Q: The target is a bacterial deoxyribose-phosphate aldolase, with this sequence: MCGRFPWRNSSIDVKVYETVQAIKDGAQEIDMVINIGKAMQKDWAYLKEEIKALADACHERGASLKVIFETDYITEEASIVKLCQICTEVEADYVKTSTGFGFVKGDDGRFSYEGATDQVLKLMKASVGPNVKIKASGGIRSLKRLLEVKEIGCHRAGATATIDMLEEAMAQLAD

The starting minibinder is: QFDFDLGAEVKSITDDSITFTVKSGDKSKDYTKPRISEDVFKFSDNFDIVLIPNGPNPHRIRLRER

This is the structural model for those sequences.
Amino acid sequence: MCGRFPWRNSSIDVKVYETVQAIKDGAQEIDMVINIGKAMQKDWAYLKEEIKALADACHERGASLKVIFETDYITEEASIVKLCQICTEVEADYVKTSTGFGFVKGDDGRFSYEGATDQVLKLMKASVGPNVKIKASGGIRSLKRLLEVKEIGCHRAGATATIDMLEEAMAQLAD
Amino acid sequence: QFDFDLGAEVKSITDDSITFTVKSGDKSKDYTKPRISEDVFKFSDNFDIVLIPNGPNPHRIRLRER
């Protein structure tokens, strides 16, 4: 027999199941994307339940949780602040922006990853508690940009490593 | 305190070293760096290379500030 409410939405249960399976398979760091529909509806109670369930599943098993905001759809600053507050309350380990703030059209007409904007990263830094870390990701292709996101207070960056970036990092930091 | 994830491809891992490939447009370069411990290699005086298990997926390469 299924649970007490078998018609209940099982999307949280599916995310928990997948999280537990990934940890059993050796994952130490779990990424989750928030339920975008619930976030657009500003259903903060649902989002808190969702993020807490995954945070608890990770922490019980020695893993960390990173919560990815889909800022292509969640563009209001008040909503970003609220998500940061929720992640702090439930003790998520990391928060990360999505492509929506860093995705720009290049001079050659192709879309590129510019990464999260300074505005969004600064807002997130101001909004998380002291134990929640920030990953800046997307479009970090230079040592200069890497150092800029570090200066804002991000703890981690996702980089598309280039030969020039790595060579510069080895030369500058060795001195 | 600060680190960054690389999209670099692990080419080989031995008892003594890691080799990974970085591609940049048409260019490609291999980097070979010495092992410090089970999952840690020395990138430079200020950064370690750390391998991060990723479940059924390939390990991620992270440069961690010392």
């Amino acid at each position: 027999m299924c649970g007490r409410f078998p018609w209940r939405n099982s999307s949280i249960d599916v995310k928990v199941y997948e999280t537990v399976q990934a940890i059993k398979d050796g994952a130490q760091e779990i990424d989750m994307v928030i339920n975008i529909g619930k976030a657009m509806q500003k259903d903060w109670a649902y989002l808190k339940e969702e993020i807490k369930a995954l945070a608890d599943a990770c922490h019980e098993r020695g893993a960390s949780l990173k919560v990815i905001f889909e800022t292509d759809y969640i563009t209001e600053e008040a909503s970003i602040v609220k998500l940061c507050q929720i992640c702090t309350e439930v003790e998520a380990d990391y928060v990360k922006t999505s492509t929506g703030f860093g995705f720009v059209k290049g001079d050659d007409g192709r879309f590129s990853y510019e990464g999260a904007t300074d505005q969004v990263l600064k807002l997130m830094k101001a909004s998380v508690g002291p134990n929640v870390k920030i990953k800046a990701s997307g479009g970090i292709r230079s040592l200069k940009r890497l150092l800029e996101v570090k200066e804002i207070g991000c703890h981690r960056a996702g980089a598309t490593a280039t030969i020039d970036m790595l060579e510069e990092a080895m030369a500058q930091l060795a001195d | 305190q600060f680190d960054f994830d690389l999209g670099a491809e692990v080419k080989s891992i031995t008892d003594d070293s890691i080799t990974f490939t970085v591609k940049s447009g048409d260019k490609s370069k291999d980097y070979t760096k010495p092992r410090i411990s089970e999952d840690v290699f020395k990138f430079s005086d200020n950064f370690d290379i750390v391998l991060i298990p990723n479940g059924p997926n390939p390990h991620r390469i992270r440069l961690r500030e010392r």

A: All the structures and binding effects discussed here are computed predictions, not measurements.

Q: With the starting design as the template, how would binding shift if the binder took on Val22→Ala?

A: It would probably not shift, so the template stays. Val22, on the binder's third strand, rests against the target's Ala161, Thr162, Ile163 and Leu166. The smaller alanine keeps only Ala161 and Ile163, but new contacts may compensate, including a backbone hydrogen bond between binder Gly7 and target Ala161.

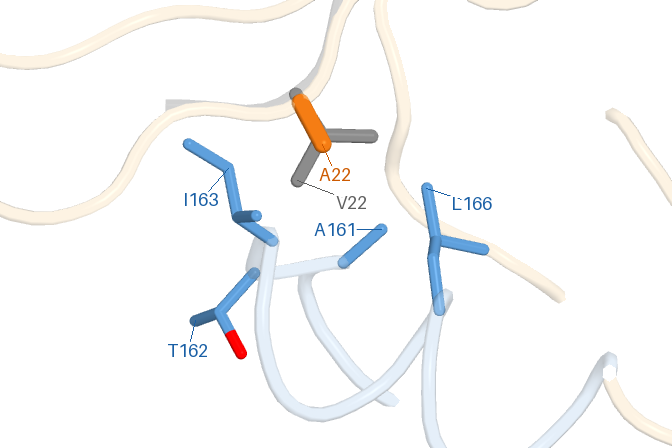
Val22→Ala beside target Ala161, Thr162, Ile163 and Leu166, with the old side chain gray, the new one orange and the target's residues blue. Dashes in these pictures mark polar contacts in a single prediction; a bond that most other predictions lack is treated as absent in the text.

Q: How does the mutant with Phe20→Asn and Glu65→Ser stack up against the template?

A: Far behind it in predicted binding. In the template, Phe20 grazes target Leu166 and Glu65 forms a salt bridge with target Lys150. Serine has no charge to sustain that bridge, but the mutant cannot be placed reliably on the target, so neither edit can be singled out.

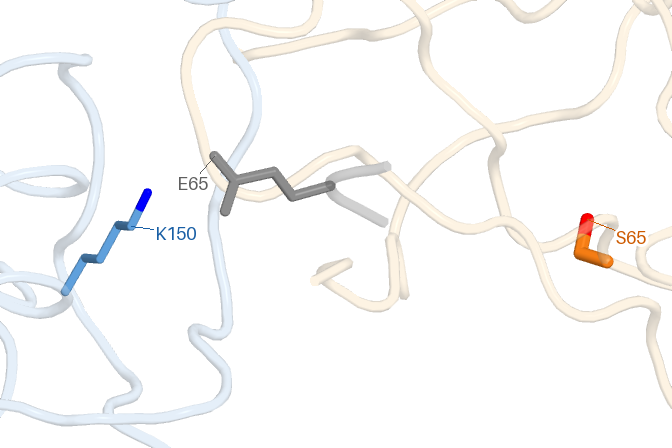
Glu65→Ser near target Lys150, with the mutant laid onto the template's pose.

Q: Does the mutant with Asp3→Gln and Gly55→Glu retain less affinity than the template?

A: Yes, it is predicted to retain less. On the binder's first strand, Gln3 keeps the backbone hydrogen bonds to target His155 and Ala157 but loses aspartate's salt bridge to Arg156. Binder Gly55, in a loop, skims target Asp25, Gly26 and Ala27, whereas Glu55 finds no lasting partner. Binder Arg60 also loses its bridge to target Glu29. Which change matters is unclear.

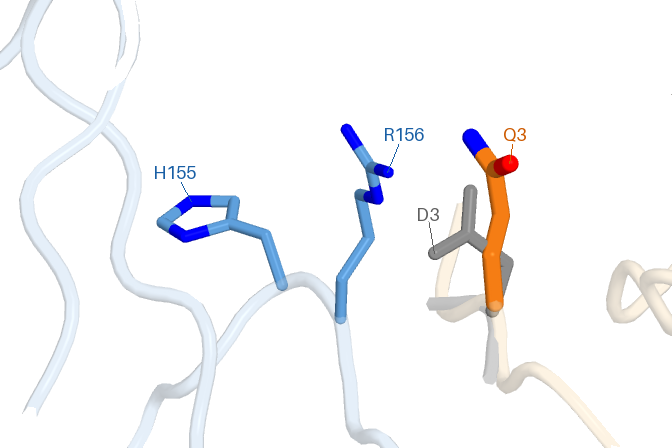
Asp3→Gln beside target His155 and Arg156.

Q: Should Asp3→Trp with Arg62→Trp be considered a downgrade?

A: No, it is essentially a lateral move in the predictions, and the template is unchanged. Trp3 keeps the backbone bonds, and both tryptophans lie against target Arg156. The salt bridges from binder Asp3 to target Arg156 and from binder Arg62 to target Glu29 disappear, but so does the close approach of positive Arg62 to positive Arg156. These effects may cancel.

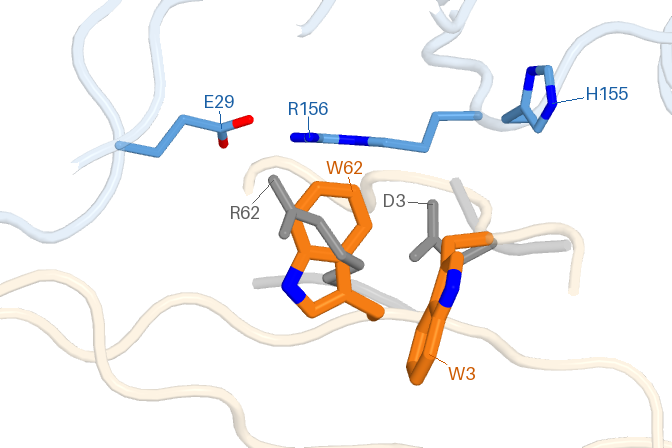
Asp3→Trp and Arg62→Trp with target Glu29, His155 and Arg156.

Q: Is the mutant with Phe2→Leu and Arg62→Glu better, worse or the same for binding?

A: Far worse, as modelled. Binder Phe2 nestles among the target's Leu146, Lys150, Cys154, His155, Arg156 and Ala157, while leucine reaches only Leu146, Lys150 and Arg156. Binder Glu62 trades arginine's bridge to target Glu29 for one to Arg156, and binder Asp3 loses its own bridge there. An underfilled pocket is a plausible cause, though the charge reversal may contribute.

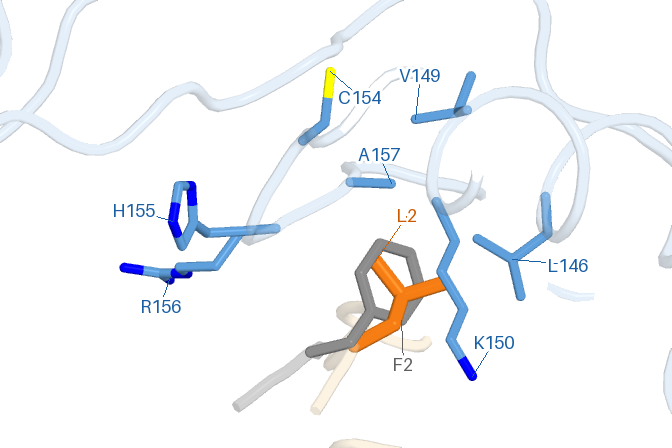
Phe2→Leu among target Leu146, Lys150, Cys154, His155, Arg156 and Ala157.

Q: How would binding shift with Phe47→Trp?

A: It would probably strengthen, and this mutant becomes the template. Phe47, on the binder's sixth strand, touches target Leu173. Tryptophan instead reaches target Leu146 and hydrogen-bonds to Gln172. Its larger ring system carries a hydrogen-bond donor that phenylalanine lacks, which seems to suit this partly greasy, partly polar patch.

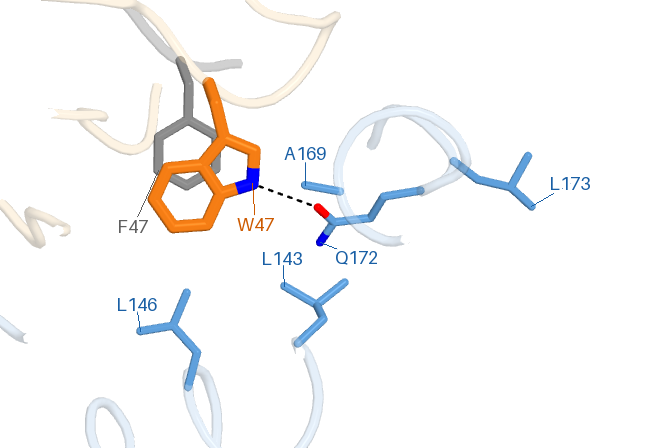
Phe47→Trp with target Leu143, Leu146, Ala169, Gln172 and Leu173.

Q: Where does Phe4→Tyr with Arg62→Glu stand against this template?

A: Its computed binding falls far behind. Binder Tyr4 keeps phenylalanine's contacts, including target Leu146 and Met165, and adds a hydrogen bond to the backbone of Ala159. Binder Glu62 again pairs with target Arg156 instead of Glu29, while binder Asp3 loses hold of that arginine. The acids may compete, or the hydroxyl may be costly to bury.

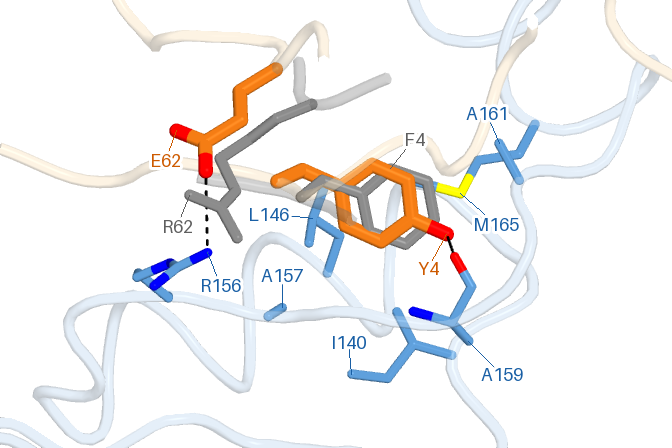
Phe4→Tyr and Arg62→Glu with target Leu146, Arg156, Ala159 and Met165.

Q: Does the binder retain less affinity with Asp3→Tyr and Phe4→Leu?

A: No, it is expected to hold more, and both edits join the template. Tyr3 preserves the backbone bonds and leans on target Arg156, whose salt bridge passes to binder Asp5. Leu4 still meets target Leu146, Ala157 and Met165, and exchanges Gly158 for Ala159. A nonaromatic side chain may fit well there, but the credit belongs to the pair.

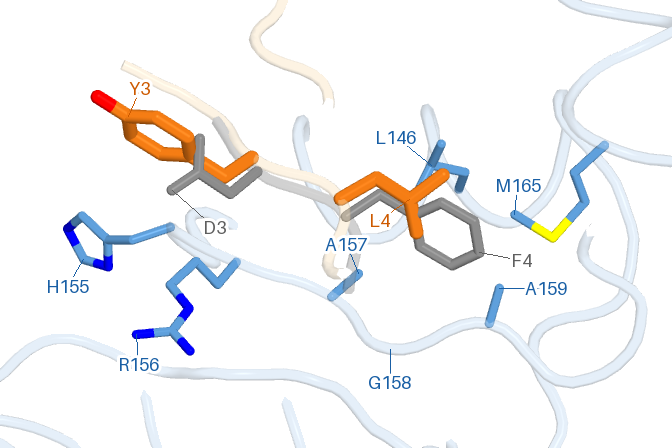
Asp3→Tyr and Phe4→Leu with target Leu146, Arg156, Ala157, Ala159 and Met165.

Q: Would Phe2→Thr with Trp47→Asn count as a downgrade?

A: Yes, a severe predicted downgrade. No dependable bound arrangement emerges, so the new contacts are unknown. In the template, Phe2 and Trp47 both touch target Leu146, and replacing them with small polar residues presumably removes much of the hydrophobic contact.

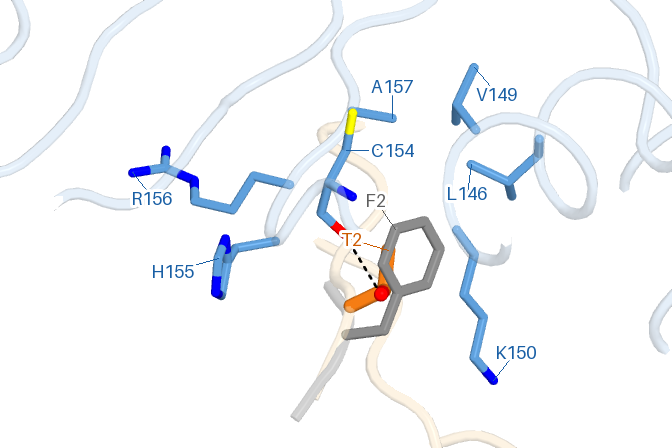
Phe2→Thr with target Leu146, Val149, Lys150, Cys154, His155 and Arg156.

Q: Is binding better, worse or the same with Phe2→Leu and Lys33→Trp?

A: It is predicted to be much worse. Binder Trp33 settles against target Met170, which lysine only brushes, but binder Leu2 loses target Val149, Cys154 and Arg156. Leu2 now appears in poor mutants with different partner edits, suggesting that the pocket needs the full ring.

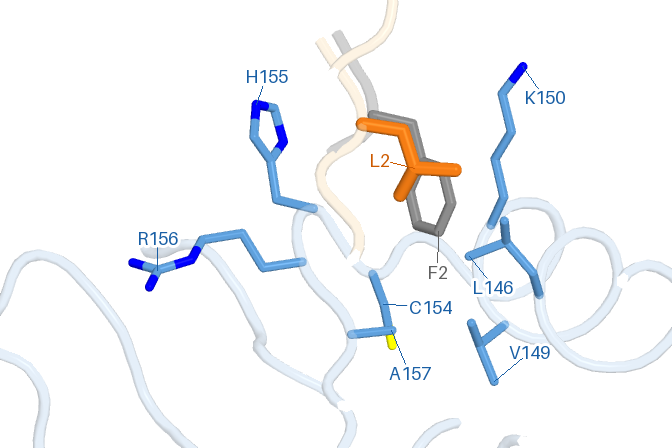
Phe2→Leu beside target Leu146, Val149, Lys150, Cys154, His155 and Arg156.

Q: What would happen to binding with Leu4→Met and Glu65→Trp?

A: It would likely strengthen, so the template takes both edits. Met4 keeps target Leu146 and Ala159 while giving up Ala157 and Met165. On the binder's seventh strand, Trp65 forfeits the salt bridge to target Lys150 but still lies along that residue and extends to Leu147 and Gln172. Binder Asp5 also gains a backbone bond to target Ala159. Broader packing may outweigh the lost bridge, though neither edit is seen alone.

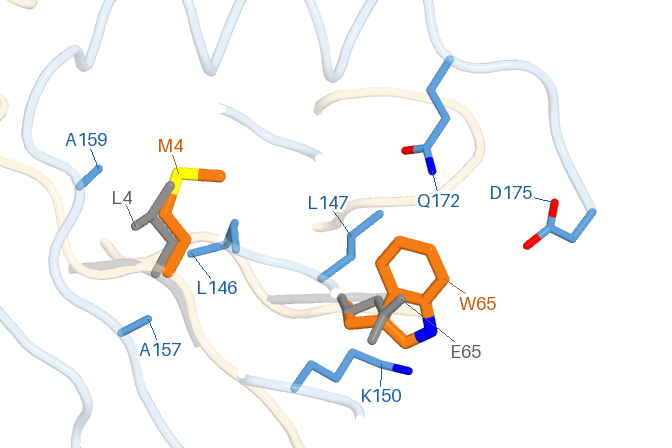
Leu4→Met and Glu65→Trp with target Leu146, Leu147, Lys150, Ala159 and Gln172.

Q: How does the mutant with Phe2→Tyr and Arg62→Lys compare with the template?

A: It trails far behind in modelled binding. Binder Lys62 behaves much like arginine, bridging to target Glu29 near Arg156. Binder Tyr2 hydrogen-bonds to the backbone of target Leu146 but loses Ala157, and binder Asp5 loses its backbone bond to target Ala159. The added hydroxyl may nudge the first strand out of place.

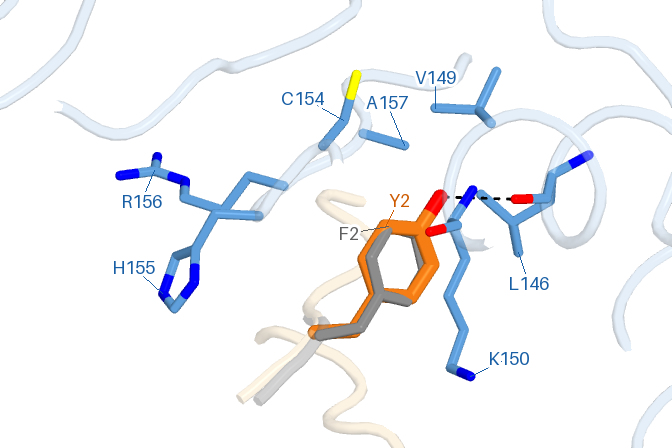
Phe2→Tyr among target Leu146, Val149, Lys150, Cys154 and Ala157.

Q: Do Met4→Leu and Asp5→Arg leave the binder with less affinity?

A: Yes, far less is predicted. Asp5 forms salt bridges with the target's Lys135 and Arg156. Arginine loses both, brings a positive charge near Lys135 and shifts the backbone pairing. Binder Leu4 keeps methionine's contacts and is tolerated in an earlier template, so the charge reversal is the likelier cause.

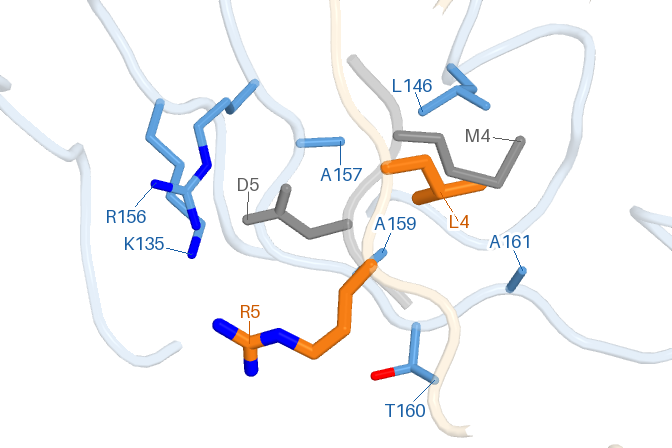
Met4→Leu and Asp5→Arg with target Lys135, Leu146, Arg156 and Ala159.

Q: Is Lys29→Tyr a step down from the template?

A: Yes, the predictions make it a step down. Lys29, on the binder's fourth strand, touches target Ile163 and forms a salt bridge with Glu167. Tyrosine keeps only the Ile163 contact, which suggests that the positive charge is useful here.

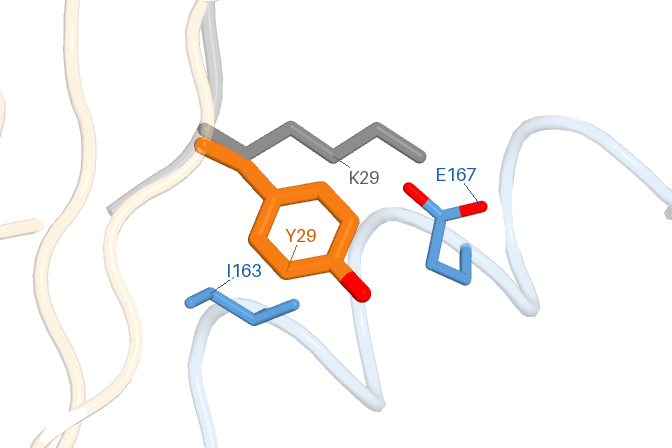
Lys29→Tyr beside target Ile163 and Glu167.

Q: With Gln1→Tyr and Asn57→Val, is the binder better, worse or the same?

A: Worse, by prediction. Binder position 1 only grazes target His155 with either side chain, and binder Val57 loses asparagine's faint touch on target Asp25. These contacts do not explain the drop.

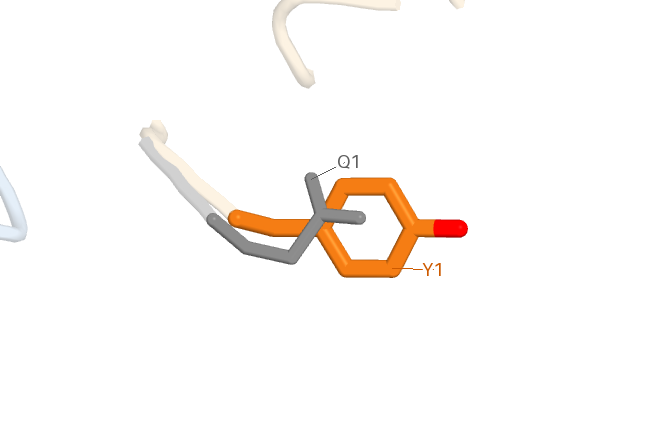
Gln1→Tyr, with no target residue near enough to be drawn.

Q: How would binding respond to Asn57→His?

A: It would probably stay about the same, and the template keeps asparagine. Histidine makes no stable contact from this binder loop, so the glancing approach to target Asp25 appears to matter little.

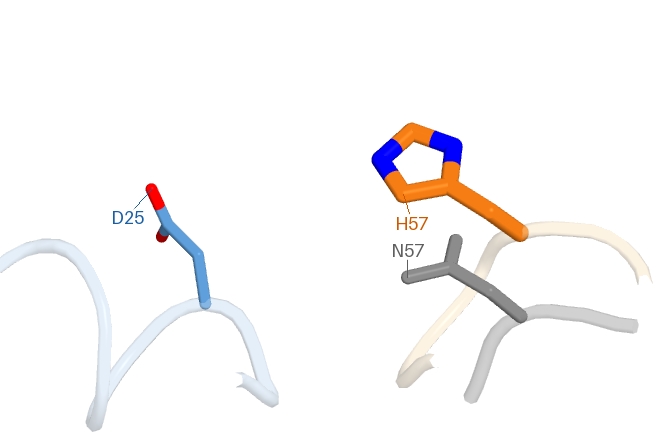
Asn57→His with target Asp25.

Q: How does Phe2→Tyr with Tyr31→Lys stack up?

A: Far behind the template in expected affinity. Binder Tyr2 again bonds to the backbone of target Leu146, this time losing Val149 as well as Ala157. Binder Lys31 still reaches target Leu166 and Met170 but lacks tyrosine's hydrogen bond to Glu167. Either edit could be responsible.

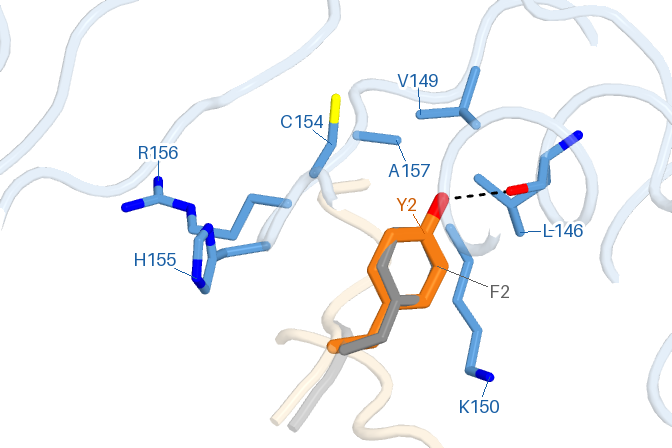
Phe2→Tyr with target Leu146, Val149, Lys150, His155 and Ala157.

Q: Does the Tyr31→Gln mutant retain less affinity than the template?

A: Yes, it is computed to retain much less. Binder Tyr31 lies across target Leu166 and Met170 and hydrogen-bonds to Glu167, whereas glutamine merely skims Met170. This target helix seems to favor a broad ring with a polar tip.

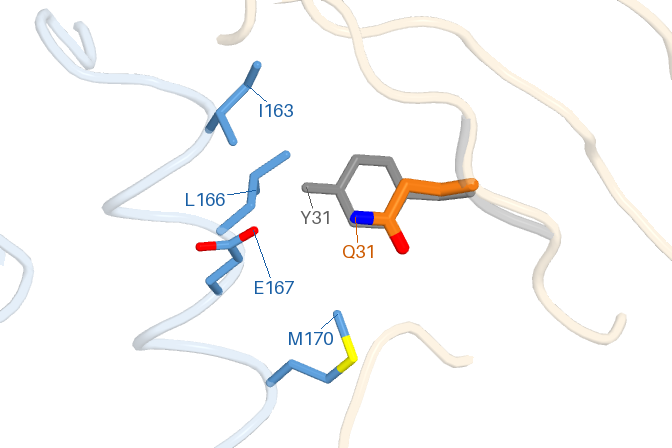
Tyr31→Gln beside target Ile163, Leu166, Glu167 and Met170.

Q: Which design comes out best overall?

A: The template carrying Asp3→Tyr, Phe4→Met (by way of leucine), Phe47→Trp and Glu65→Trp. It is predicted to bind far better than the start, and its interface is modelled with confidence.

Its sequence is: QFYMDLGAEVKSITDDSITFTVKSGDKSKDYTKPRISEDVFKFSDNWDIVLIPNGPNPHRIRLRWR

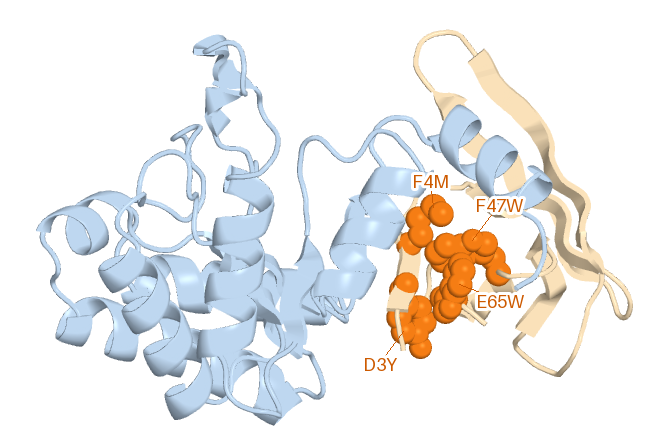
The whole final complex, with the target pale blue, the binder pale orange and the side chains that differ from the start as orange spheres.

Q: What does this target want from a binder?

A: The predictions favor a first strand whose backbone pairs with the target's His155, Ala157 and Ala159. Along that binder strand, they favor phenylalanine at position 2 to fill the pocket by target Leu146, a hydrophobic methionine or leucine at 4, and aspartate at 5 facing target Lys135 and Arg156. Binder position 3 keeps its backbone bonds with varied side chains and can be aromatic.

Against the target helix running from Thr162 to Met170, they favor the binder's Tyr31 for its ring and hydroxyl and Lys29 for its charge, while position 22 tolerates alanine. Tryptophan helps at binder position 47, reaching target Leu146 and Gln172, and is favored at 65 in company with Met4.

They argue against glutamine at binder position 31 and tyrosine at 29. Every mutant that replaces Phe2, or reverses the charge at 5 or 62, also fares far worse, although each carries another edit. A new hydrogen bond or salt bridge is no assurance of better predicted binding, especially when existing packing or charge pairs are lost along with it.